# Fitting a minibinder to the strand and helix of SUMO

## The binding surface

We begin with a helical minibinder of 89 residues, modelled against small ubiquitin-related modifier, or SUMO.

Starting design: SLEELKVFVRDSLRIGLDNALANGSSIKREALFLIKFAFEDAPESERPVYDETMAFLSSLPENITEEEYRAAMDDFLPKIYALIDSLPQ

Target: MSDEKKVGETEHINLKVLGQDNAVVQFKIKKHTPLRKLMNAYCDRAGLSMQVVRFRFDGQPINENDTPTSLEMEEGDTIEVYQQQTGGGSIIVAFY

Modelled complex:
């Protein structure tokens, strides 16, 4: 046996979400689950709207269908949350 | 596996506590939140585990302390492990 903890049983990963206030919230998520689930849950917990925030990993935007596996995330990796900048009238967020 | 489910429940309850301590928020609220998140995609066969874990958390005092929560977990975990062992395969 290669590991007391069954190496093949690592279907979940712990991720950290770092907000602009430097608060960190940890999540346990399946490696193949769309990160949309995590992003929605974070926003719900933080009282934020998905419309006004953006999530990044290694400086790259996270798309709703990305997964921990597709972005090659590892245990303890950090996702960063930023408020969407609305300067210059990029006014997609002007949805009534 | 059933053993993976036991670890998953224990770890999720622990992460809920850790989030509460890190953010100065309610332990009960964070634990409930994380268990709901953790079981969102769970198969129907695991629903009894979710229901029992949510009932456990819901019964806790709103102002439960870290020490009280750890003690409650120590009491709860053997009960939920027995339930998990009883699940049909």

The structures here are computed rather than measured, so every effect on binding is a prediction too.

The binder's first helix lies along the target's strands. Its F8, D11 and I15 gather around target K28, while its N19 and N23 hydrogen-bond to the backbone of target Q26 and V24. The second helix sets F33 and F37 between target F27 and the target's helix. On either side, binder E30 and D41 form salt bridges with target R45 and K37.

Each candidate modifies the working design, meaning the best one so far.

## The strand and the neighbouring groove

We start with S12Y, on the first helix, and the candidate ranks higher. The serine only grazes target K28, whereas tyrosine rests against that lysine and hydrogen-bonds to its backbone. Binder F8 loses its own contact with K28, but the tyrosine's longer reach appears to more than compensate. Y12 joins the working design.

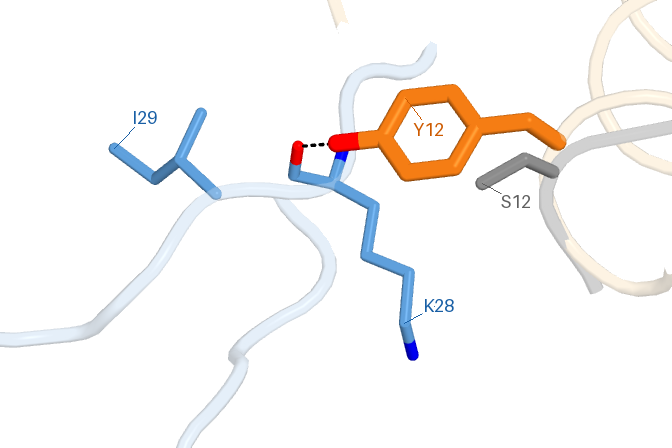
S12Y beside target K28 and I29, with the old side chain in gray, the new one in orange and target residues in blue. These views use one predicted model apiece and draw its polar contacts as dashes; only those that persist from model to model count as bonds in the text.

F37I, on the second helix, underperforms badly in silico. Phenylalanine fills a groove lined by target F27, I29, K37, L38 and A41. Isoleucine retains the backbone hydrogen bond to target K37, but its side chain meets only A41. Being hydrophobic is apparently not enough without the ring's size and shape, so we keep F37.

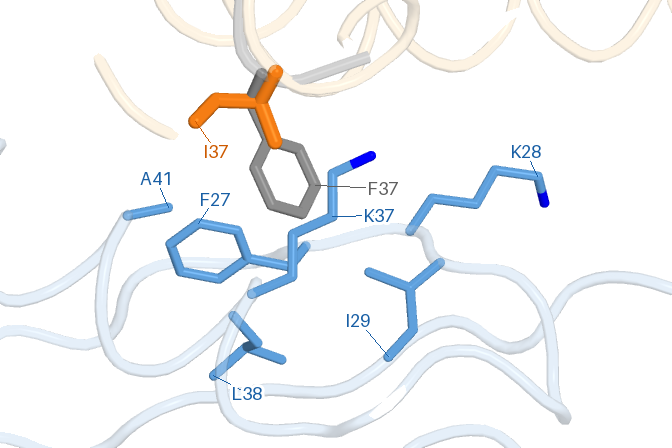
F37I among target F27, I29, K37, L38 and A41.

With N19E/E40I, one change on each of these helices, predicted affinity is far lower. Binder N19 normally lies against target V25 and Q26 and bonds to the Q26 backbone, while binder E40 leans on target K37. The model cannot place this candidate reliably. Losing the amide's hydrogen-bond donor is a plausible cause, but we cannot separate the changes, and neither is kept.

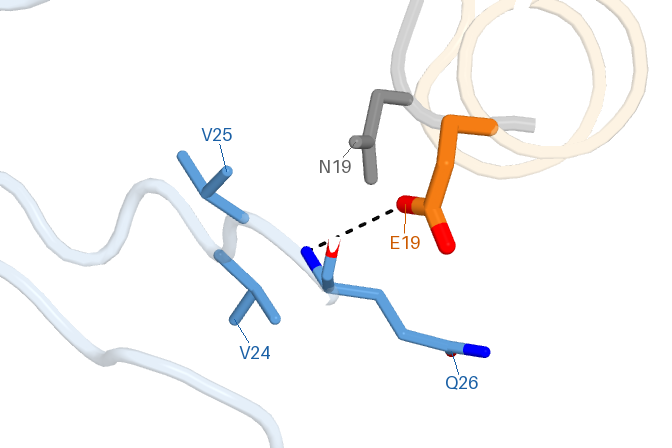
N19E beside target V24, V25 and Q26.

F8W/L34Y puts a larger side chain on each helix and ranks far lower. W8 keeps the contact with target H12 and adds K30. Where L34 only skims target Q26 and F27, Y34 presses against F27 and bonds to the K28 backbone. However, binder Y12 loses both its hydrogen bond and its packing there, and binder D11 stops packing against K28. The new rings may displace better interactions than they supply, and both are dropped.

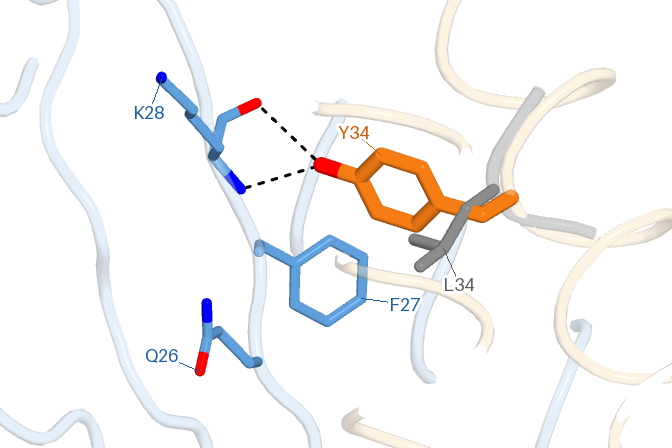
L34Y beside target Q26, F27 and K28.

The next candidate, F8W/E40K, is less likely to bind, by the model. Tryptophan reaches beyond target H12 to I29 and K30, while binder K40 all but loses the glutamate's contact with target K37. Bringing a positive charge toward that lysine could be costly, as could the tryptophan's bulk. Neither change is isolated, and the working design stands.

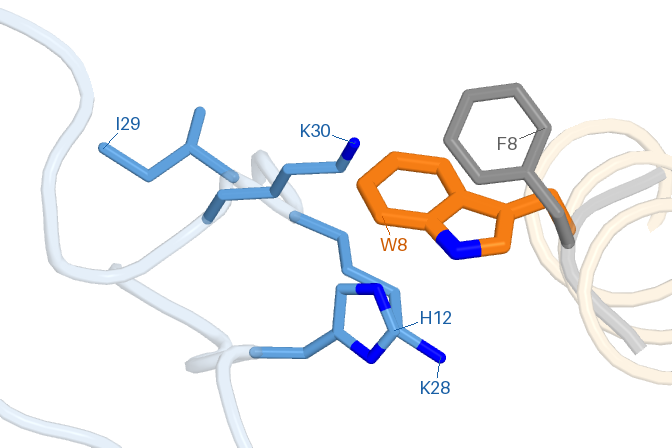
F8W with target H12, K28, I29 and K30.

I15H, on the first helix, gives a much lower predicted affinity. Isoleucine nestles against target Q26 and K28, whereas histidine leaves the complex without a dependable arrangement. Those target residues have polar tips but hydrocarbon stems, which probably suit an aliphatic partner better than a polar ring. I15 stays.

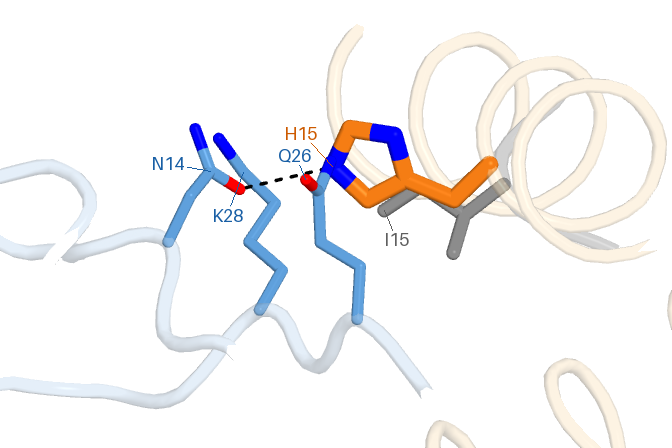
I15H near target N14, Q26 and K28.

## Along the target's helix

F33Y adds a hydroxyl on the binder's second helix and underperforms in silico. Phenylalanine touches target F27, A41 and R45, but tyrosine holds only R45. Elsewhere, binder E4 is no longer close to the like-charged target E11. Any relief from that seems outweighed by leaving hydrophobic surface uncovered, and the change is set aside.

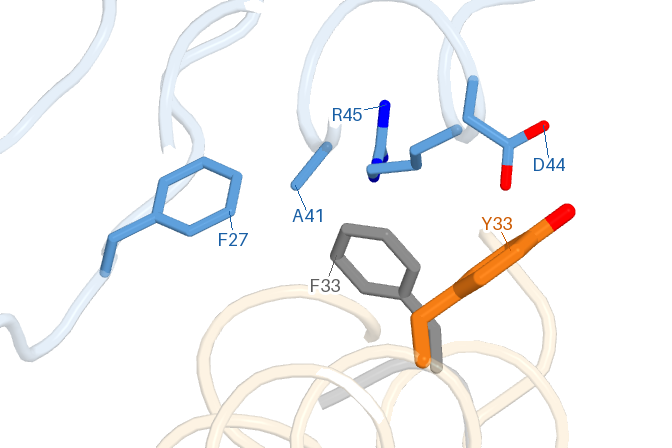
F33Y with target F27, A41, D44 and R45.

With F37Q, the model finds binding far less likely. The ring that spans the groove from target F27 to A41 gives way to a polar amide, and no trustworthy placement emerges. Taken with the isoleucine result, this suggests that the groove needs both bulk and nonpolar character. F37 remains.

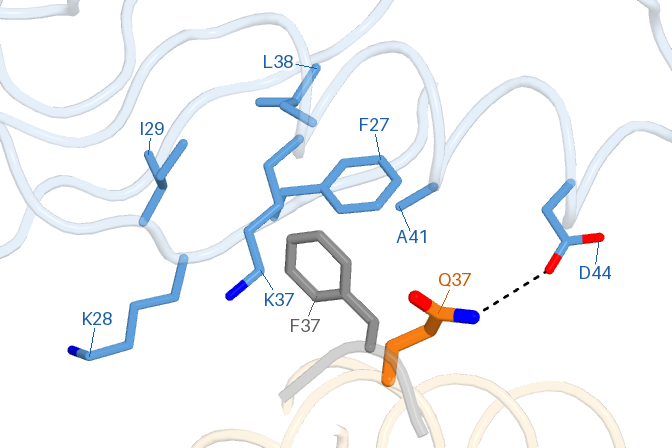
F37Q among target F27, I29, K37, L38 and A41.

N23M, on the first helix, ranks far below the working design. Methionine makes contact with target V25 and R45 but gives up the asparagine's hydrogen bond to the V24 backbone. Binder F37 also slips away from target I29. An exposed strand edge offers unpaired backbone groups, which a greasy side chain presumably serves poorly. We keep N23.

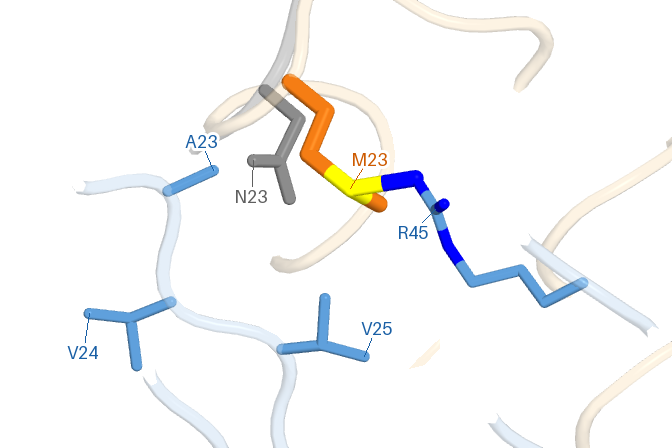
N23M beside target A23, V24, V25 and R45.

E40D shortens an acid on the second helix, and predicted affinity is about the same. Aspartate scarcely reaches target K37, and binder F37 loses target I29, while the close approach of binder E4 to target E11 disappears. These effects may be small, or they may cancel. E40 is retained.

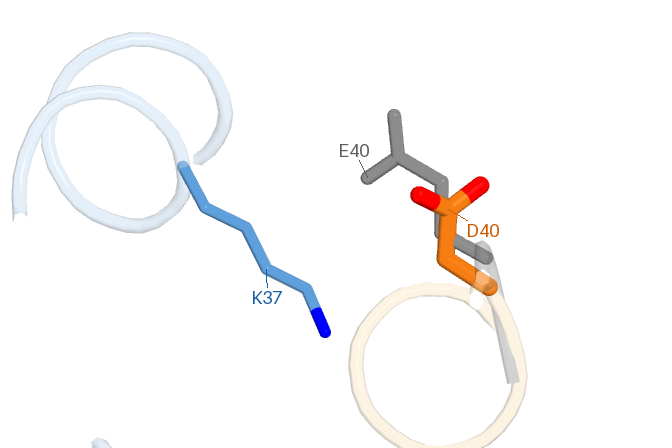
E40D beside target K37.

## The strand face around target H12 and K28

F8L, on the first helix, outperforms the working design in silico. At this stage phenylalanine touches only target H12, while leucine meets both H12 and K28. A smaller aliphatic side chain may fit more comfortably a turn away from binder Y12. We carry L8 forward with Y12.

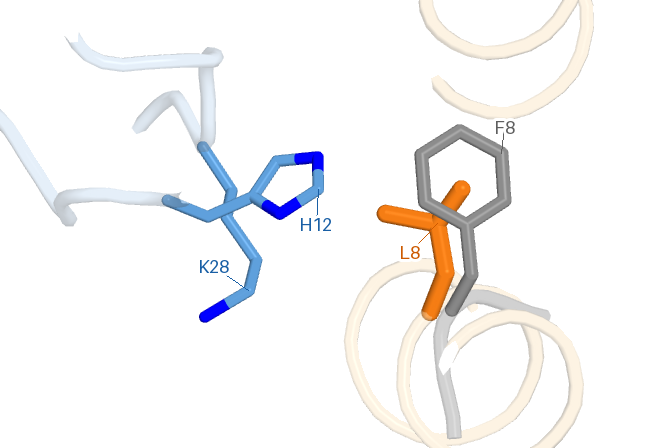
F8L with target H12 and K28.

Further along that helix, I15L leaves the ranking essentially level. Leucine keeps the contact with target Q26 and trades K28 for F27. Compared with the histidine result, this suggests that aliphatic character matters more here than the exact branching. The working design keeps isoleucine.

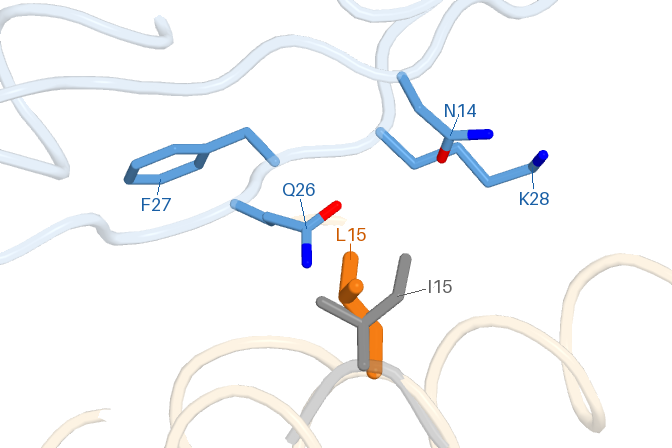
I15L near target N14, Q26, F27 and K28.

## The groove's rim and the periphery

For F33D, predicted affinity is lower. An acid near target R45 might be expected to form a salt bridge, but aspartate merely brushes the arginine, and the ring's contacts with target F27 and A41 vanish. As with tyrosine, the likely cost is packing that nothing replaces. The change is not adopted.

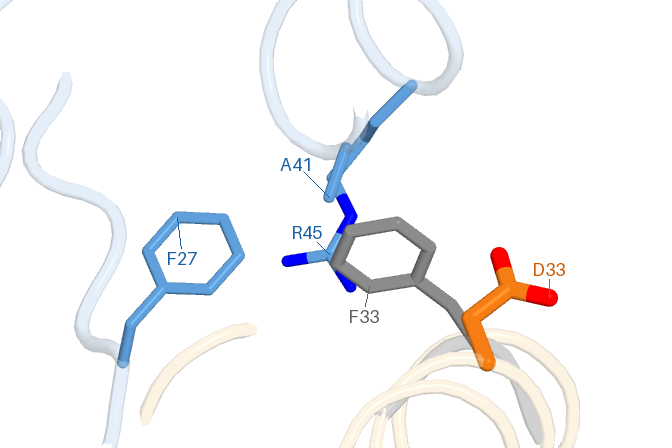
F33D with target F27, A41 and R45.

E4N, near the start of the first helix, performs about equally in silico. It removes a negative charge close to target E11 and leaves an asparagine in glancing contact with target K5. Repulsion at this edge probably costs little, perhaps because water screens it. E4 stays.

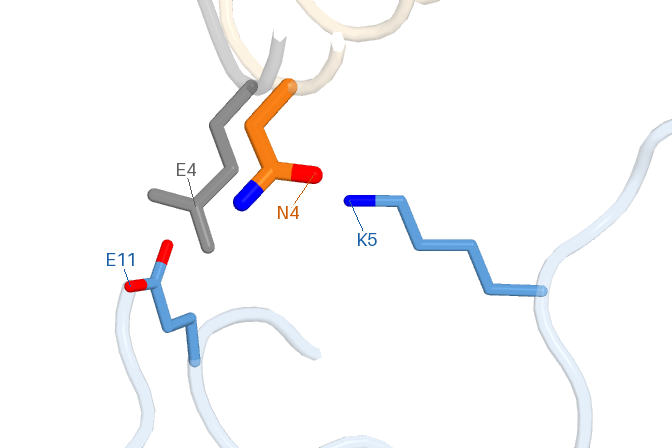
E4N near target K5 and E11.

F33I/L34Q changes neighbours on the second helix, and the candidate is more likely to bind, by the model. I33 keeps target R45 but relinquishes F27 and A41. Q34, replacing a leucine that hardly engages the target, settles against F27 and hydrogen-bonds to the Q26 backbone. Binder R29 also gains a bond to the backbone of target R45, although this brings like charges together.

Q34 may be covering what position 33 gives up, which would explain the contrast with F33Y and F33D. Neither change is tested alone, so the credit belongs to the pair, and both enter the working design.

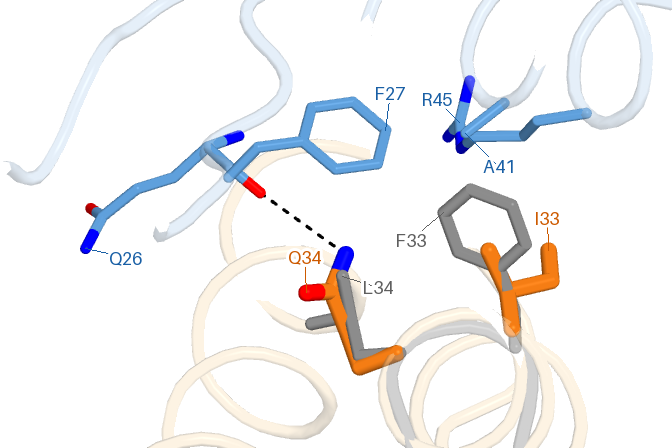
F33I/L34Q with target Q26, F27, A41 and R45.

D75E, on the fourth helix, makes no appreciable difference to predicted affinity. Neither acid has a lasting contact with the target, as befits a position away from the interface. We keep D75.

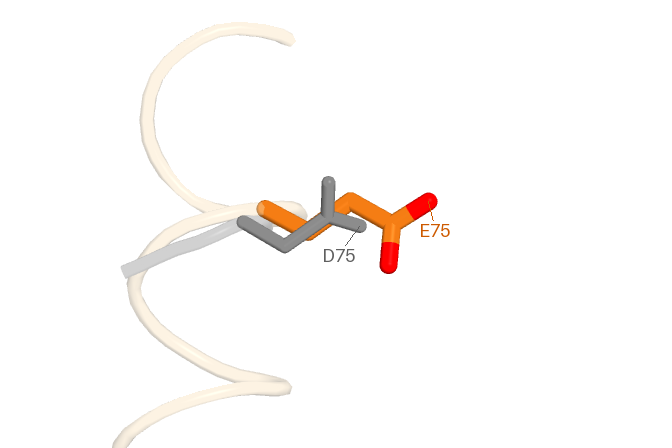
D75E, with no target residue close enough to be drawn.

## The whole interface

The best design overall carries F8L/S12Y/F33I/L34Q and ranks far higher than the start. Its interface is modelled with confidence, though in this complex binder L8 lies against target H12 alone.

Final design: SLEELKVLVRDYLRIGLDNALANGSSIKREALIQIKFAFEDAPESERPVYDETMAFLSSLPENITEEEYRAAMDDFLPKIYALIDSLPQ

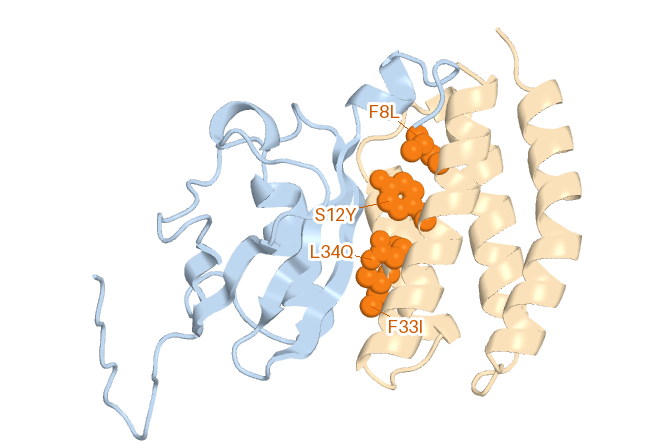
The final complex, with the target in pale blue, the binder in pale orange and the side chains that differ from the start as orange spheres.

So what does this target want from a binder? The predictions favor a large nonpolar ring at binder position 37, filling the groove between strand and helix. Along the strand, they favor side chains that hydrogen-bond to the target's backbone: tyrosine at 12, asparagine at 23 and, on evidence from paired changes, amides at 19 and 34.

They also favor leucine at binder position 8 and isoleucine or leucine at 15. Position 33 does best with a hydrophobic residue, and isoleucine serves when accompanied by Q34. Binder E30, D41 and D11 pair with target R45, K37 and K28, though no candidate tests those acids.

The changes to avoid, by the model, are shrinking F37 or making it polar, putting a polar ring at 15, removing packing at 33 without replacement, and adding contacts at the expense of existing hydrogen bonds to the strand.